Client: The target is a bacterial DUF4280 domain-containing protein: MGSFILQFGCTILCPHGGVTNVVTTNSRVRVSGSFALLATDTYTITGCPFTTPAGSHPCVTIQWQNEAKRVKVSGNPVLLQTSIGLCKAADGVVQGTALITGVQTRVRGM

The starting antibody Fv, with its heavy (HC) and light (LC) chains each numbered sequentially, is: VH: EVQLQQSGPELVKPGASVKMSCKASGYTFTSHLVHWVKQKPGQGLEWIGYIYARLDITKYNEKFKGKATLTSDKSSSTAYMELSSLTSEDSAVYYCARLTYEDYWGQGTLVTVSA VL: DIVMTQSPATLSVTPGDRVSLSCRASQSLLNLLHWYRQKSHESPRLLIKYTNELMSGIPSRFSGSGSGSDFTLSINSVEPEDVGVYYCQNDNSQDFTFGSGTKLEIK

Consultant: All structures and binding effects here are model predictions, so experiments might show something different.

Client: For the first round, rank HC H32Y against the starting design. Which binds more strongly?

Consultant: The starting design, by a wide predicted margin. HC H32, in CDR-H1, rests against target P49. The tyrosine variant has no reliable placement, so I can only suggest that the longer ring fits poorly.

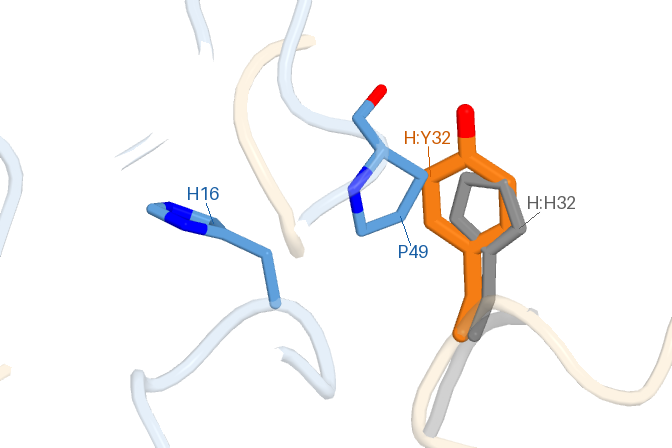
HC H32Y overlaid on the earlier pose near target H16 and P49, with the old side chain gray, the new one orange and the target blue. Throughout, dashed lines are the polar contacts of just the one model drawn; the description keeps to bonds found in a majority of the models.

Client: Suppose LC L32D were present. Would this be a poorer binder?

Consultant: Yes, a far poorer one in the prediction. This CDR-L1 leucine lies against target G96 and T97, and with aspartate the binding mode becomes uncertain. Burying a charge there is probably costly.

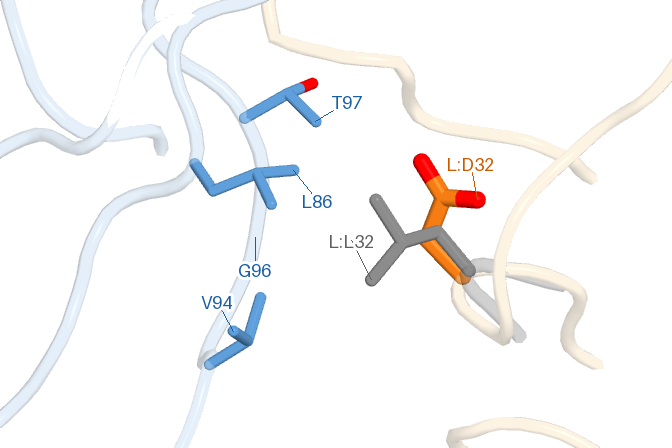
LC L32D overlaid on the earlier pose near target L86, V94, G96 and T97.

Client: Would it bind better or worse after HC Y52W?

Consultant: Much worse, the model suggests. HC Y52, in CDR-H2, contacts target L13 and G17 and hydrogen-bonds to the G17 backbone. Tryptophan yields no dependable pose and may be too bulky. The start remains the working design.

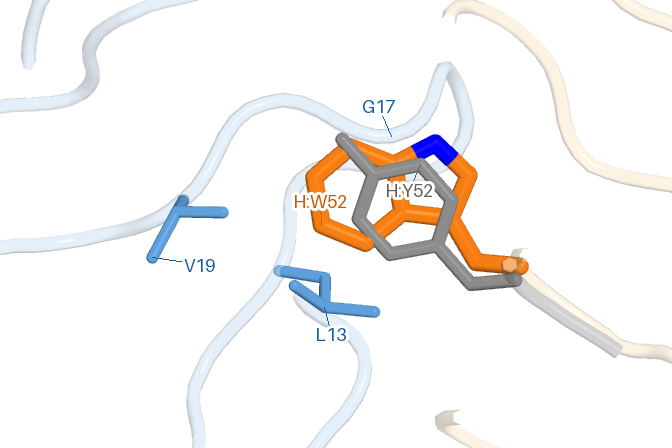
HC Y52W overlaid on the earlier pose near target L13, G17 and V19.

Client: Does the HC Y52M + LC L30I variant bind more tightly?

Consultant: Yes, it is predicted to, and it becomes the working design. Methionine keeps the contacts with target L13 and G17 without the hydrogen bond, while LC position 30 moves from target L86 to Q65. The pose shifts: HC H32 trades target P49 for F50, and HC R54 bonds to the target G47 backbone. A flexible side chain may settle more easily than the ring, but neither mutation can take sole credit.

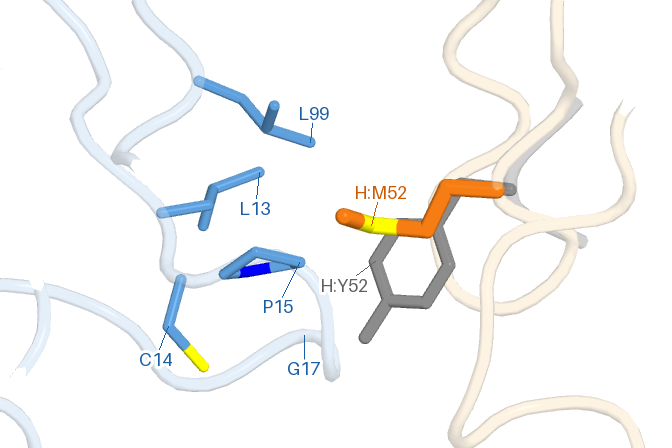
HC Y52M near target L13, P15, G17 and L99, with the old binder overlaid on the new pose.

Client: Tell me whether HC S31R + LC Y50W affects binding.

Consultant: It seems to: predicted binding weakens. HC position 31 leaves target P49 and bonds to the G47 backbone, while HC R54 loses that bond. In CDR-L2, tryptophan lies against target Q95 and G96, giving up the tyrosine's V94 contact and G96 backbone bond. The pose moves, and either mutation could be responsible.

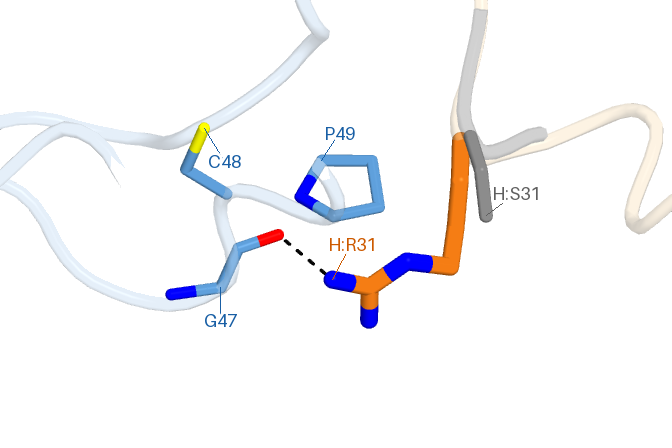
HC S31R near target G47, C48 and P49, with the old binder overlaid on the new pose.

Client: Is complex formation favoured or disfavoured by HC L33F?

Consultant: Disfavoured, by the model's estimate. The leucine touches target P15, and phenylalanine adds H16, G17 and L99. However, the binder shifts, separating HC H32 from target F50, HC R54 from G47 and LC I30 from Q65. The ring may gain its contacts at its neighbours' expense.

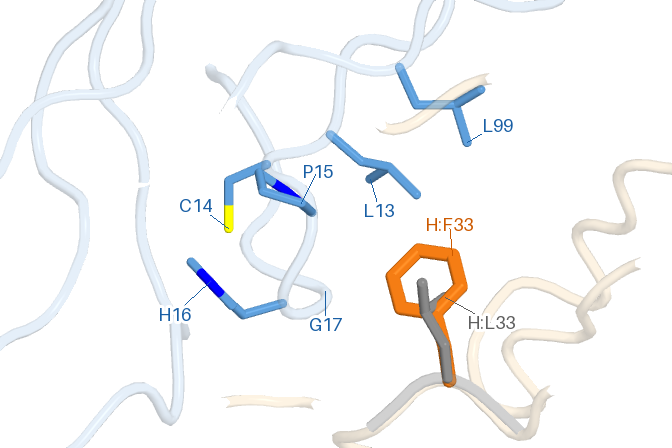
HC L33F near target P15, H16, G17 and L99, with the old binder overlaid on the new pose.

Client: Which binds more strongly, HC M52F or the working design?

Consultant: The working design is expected to. Both side chains meet target L13 and G17, but with phenylalanine HC H32 loses target F50 and HC R54 loses its backbone bond. Together with the tryptophan result, this suggests rigid rings are awkward here.

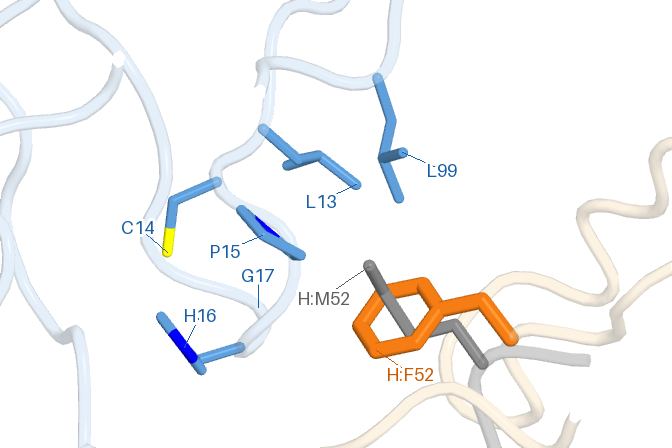
HC M52F near target L13, P15, G17 and L99.

Client: Suppose we had LC D91L. Would binding suffer?

Consultant: Yes, the predicted binding is poorer. This CDR-L3 aspartate only grazes target T97. The leucine variant bonds to T97 through its backbone, which needs no particular side chain, while LC Y50 loses target V94. These contacts don't clearly explain the decline.

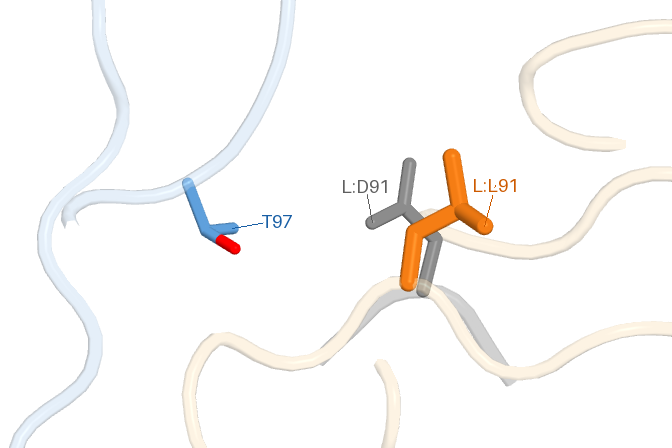
LC D91L beside target T97.

Client: Better or worse after HC L33F + HC Y101D?

Consultant: Worse, according to the model. Phenylalanine extends from target P15 to L13 and L99. In CDR-H3, HC Y101 lies against target F50 and T52, whereas aspartate hardly reaches the surface. Losing that aromatic contact plausibly hurts, but HC L33F is unfavourable alone, so the aspartate's share is unclear.

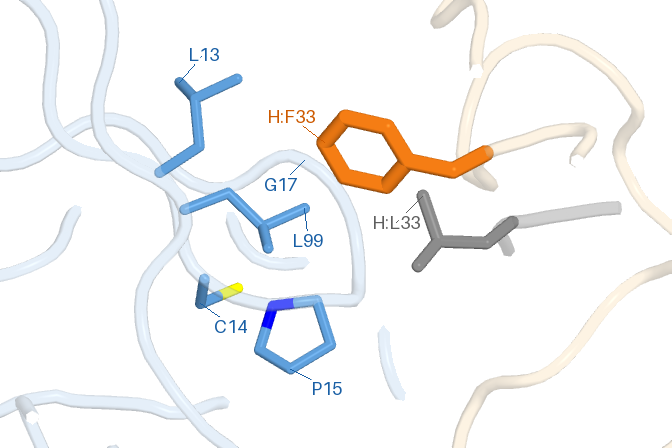
HC L33F near target L13, P15, G17 and L99.

Client: Does HC H32W + LC I30T give tighter binding?

Consultant: No, it is computed to bind less tightly. Tryptophan keeps the histidine's contact with target F50 and adds H16, and threonine still meets target Q65. No contact loss explains the result, and the two mutations can't be separated.

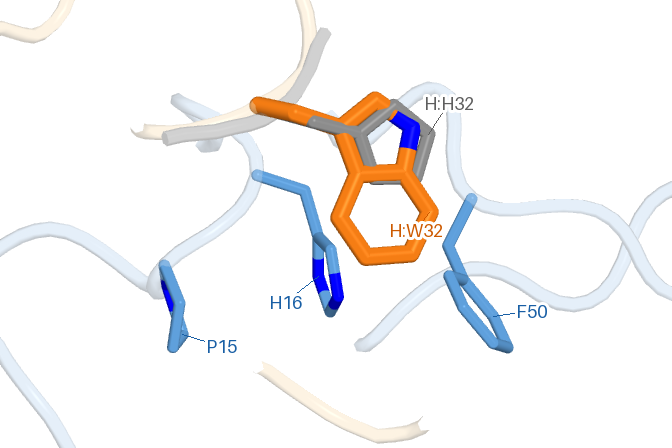
HC H32W near target P15, H16 and F50.

Client: Does LC Y50N affect binding?

Consultant: It doesn't appear to in the prediction, and the working design stays. Asparagine gives up the tyrosine's target V94 contact and G96 backbone bond, with no lasting replacement. HC T100 picks up target F50, which may compensate. In this pose, the tyrosine looks dispensable.

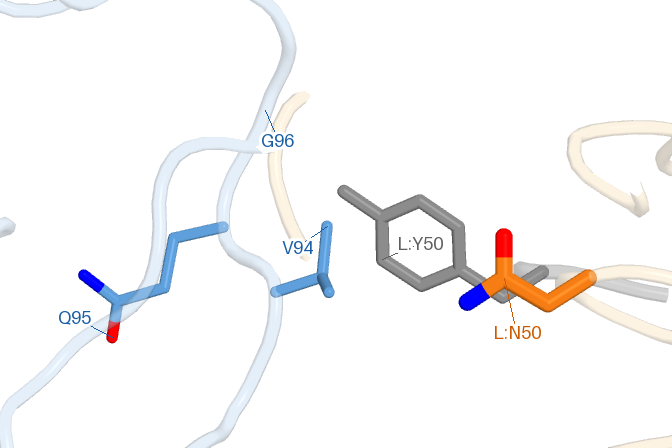
LC Y50N near target V94, Q95 and G96.

Client: Is complex formation favoured or disfavoured by LC N92F?

Consultant: Strongly favoured in the model, so it joins the working design. The CDR-L3 asparagine touches target I84, while phenylalanine spans I84 and T97. A large nonpolar face probably covers this patch better than a polar amide does. The pose also shifts, bringing HC H32 back to target P49, HC L33 to G17 and HC L55 to V19.

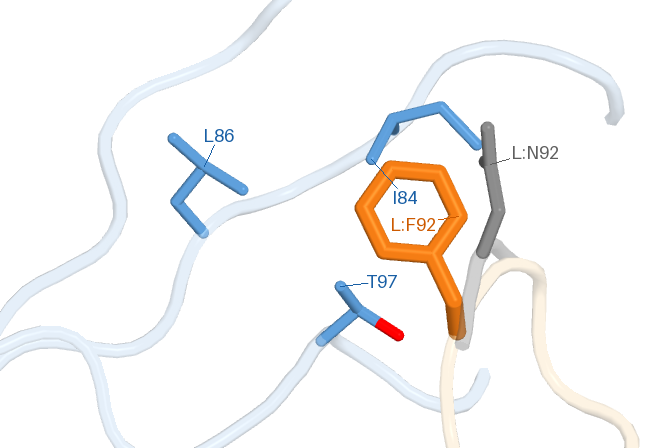
LC N92F near target I84, L86 and T97.

Client: Rank LC Y50F against this working design.

Consultant: The working design is predicted to bind far more strongly. LC Y50 now contacts target F50 and Q95 and bonds to the Q95 backbone. Phenylalanine keeps only the Q95 contact, and HC T100 loses target H16, P49 and F50. The hydroxyl seems to anchor this newer pose, although the earlier one tolerates asparagine.

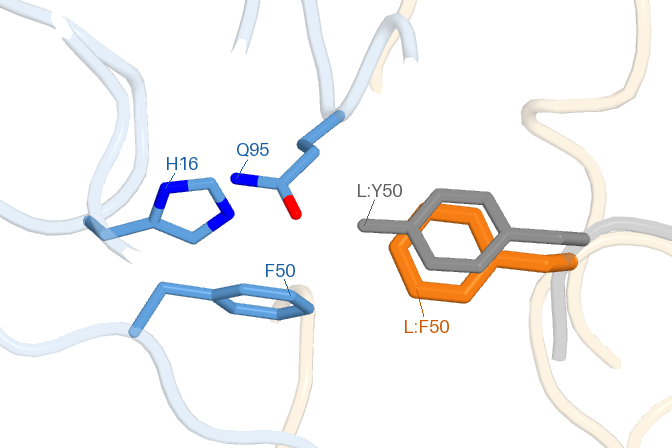
LC Y50F near target H16, F50 and Q95.

Client: Suppose LC L32M were present. Would the binder be poorer?

Consultant: Yes, much poorer, the model indicates. Leucine sits against target V94 and G96, whereas methionine meets G96 and T97. The backbone bond from LC D91 to target T97 disappears, along with some HC contacts. Since aspartate also fares badly, leucine's branched shape may matter as well as its hydrophobicity.

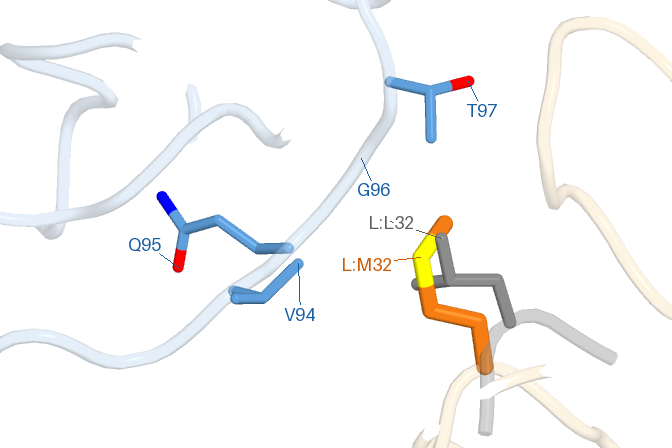
LC L32M near target V94, Q95, G96 and T97.

Client: Would binding be better or worse after HC S31P + HC T100D?

Consultant: Worse, as modelled. Serine and proline both merely skim the target. HC T100 contacts target H16, P49 and F50, but aspartate retains only F50, and the HC contacts with target T11, G17 and V19 go too. A charge may suit this largely nonpolar spot poorly, though proline could also disturb CDR-H1.

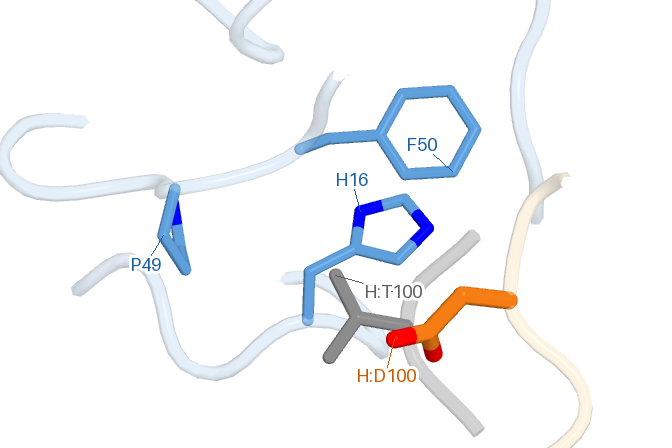
HC T100D near target H16, P49 and F50.

Client: Does the HC M52V + HC Y101N variant bind more tightly?

Consultant: No, less tightly in the prediction. Valine keeps methionine's contact with target L13. HC Y101 stretches along target F50, T51, T52 and P53, while asparagine reaches only F50. That lost coverage is a plausible cause, though this pair alone can't establish it.

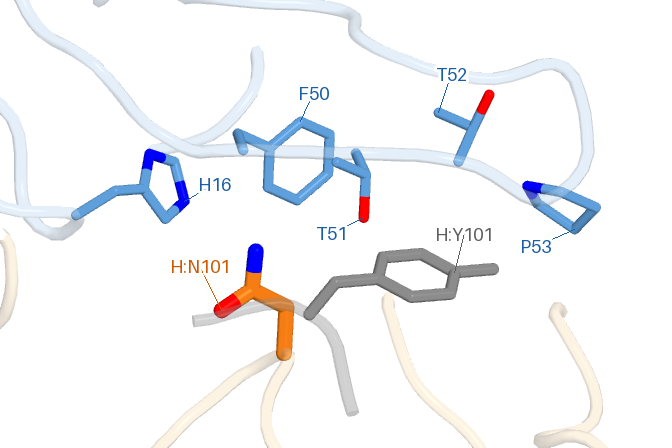
HC Y101N near target H16, F50, T51, T52 and P53.

Client: Tell me whether HC M52V alone affects binding.

Consultant: It isn't predicted to, so methionine stays. Valine still touches target L13, and neighbouring contacts rearrange, with HC L55 moving from target V19 to L13. A smaller aliphatic residue seems sufficient, which points to HC Y101N as the main liability in the previous round.

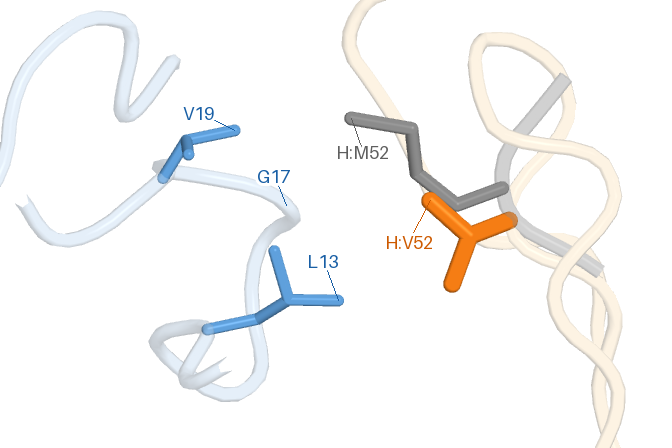
HC M52V near target L13, G17 and V19.

Client: Is complex formation favoured or disfavoured by HC L33Y + LC D91F?

Consultant: Neither; the model puts it about level, and the pair isn't carried forward. Tyrosine expands from target G17 to P15, H16 and L99 and bonds to the C14 backbone. LC F91 meets target P15 and G96, while the backbone bond to T97 passes to LC F92. Meanwhile, HC M52 loses target L13 and LC Q94 loses I100, so gains and losses may cancel.

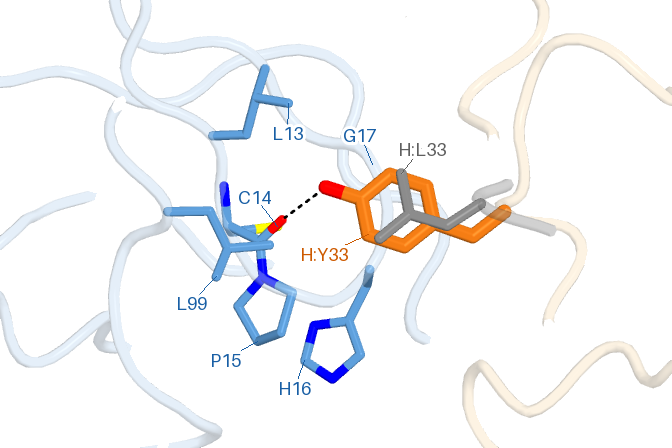
HC L33Y near target C14, P15, H16, G17 and L99.

Client: Which design comes out best overall?

Consultant: The one carrying HC Y52M + LC L30I + LC N92F. It has a confidently modelled interface and is predicted to bind far better than the start: VH: EVQLQQSGPELVKPGASVKMSCKASGYTFTSHLVHWVKQKPGQGLEWIGYIMARLDITKYNEKFKGKATLTSDKSSSTAYMELSSLTSEDSAVYYCARLTYEDYWGQGTLVTVSA VL: DIVMTQSPATLSVTPGDRVSLSCRASQSLINLLHWYRQKSHESPRLLIKYTNELMSGIPSRFSGSGSGSDFTLSINSVEPEDVGVYYCQNDFSQDFTFGSGTKLEIK

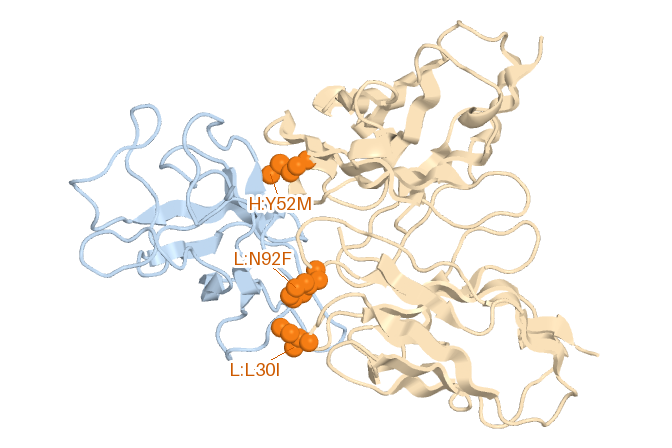
The final complex, with the target pale blue, the binder pale orange and the side chains that differ from the start as orange spheres.

Client: What does this target want from a binder?

Consultant: The predictions favour nonpolar coverage secured by hydrogen bonds to the target's backbone. On the LC, that means phenylalanine at 92 over target I84 and T97, leucine at 32 against V94 and G96, and, in the final pose, tyrosine at 50 bonding to Q95. LC D91, S93 and Q94 add hydrogen bonds around target T97, Q81 and I100.

On the HC, they favour an aliphatic residue such as methionine or valine at 52 against target L13, and tyrosine at 101 along target F50 to P53. HC H32 and T100, both beside target P49, look worth keeping, though the evidence for the threonine comes from a paired change.

They argue against aromatic rings at HC 52, larger rings at HC 32, phenylalanine at HC 33, leucine at LC 91, and aspartate or methionine at LC 32. Aspartate in CDR-H3 is also suspect. Extra contacts at one position often come with losses elsewhere, so each mutation is best judged across the whole interface and in the current pose.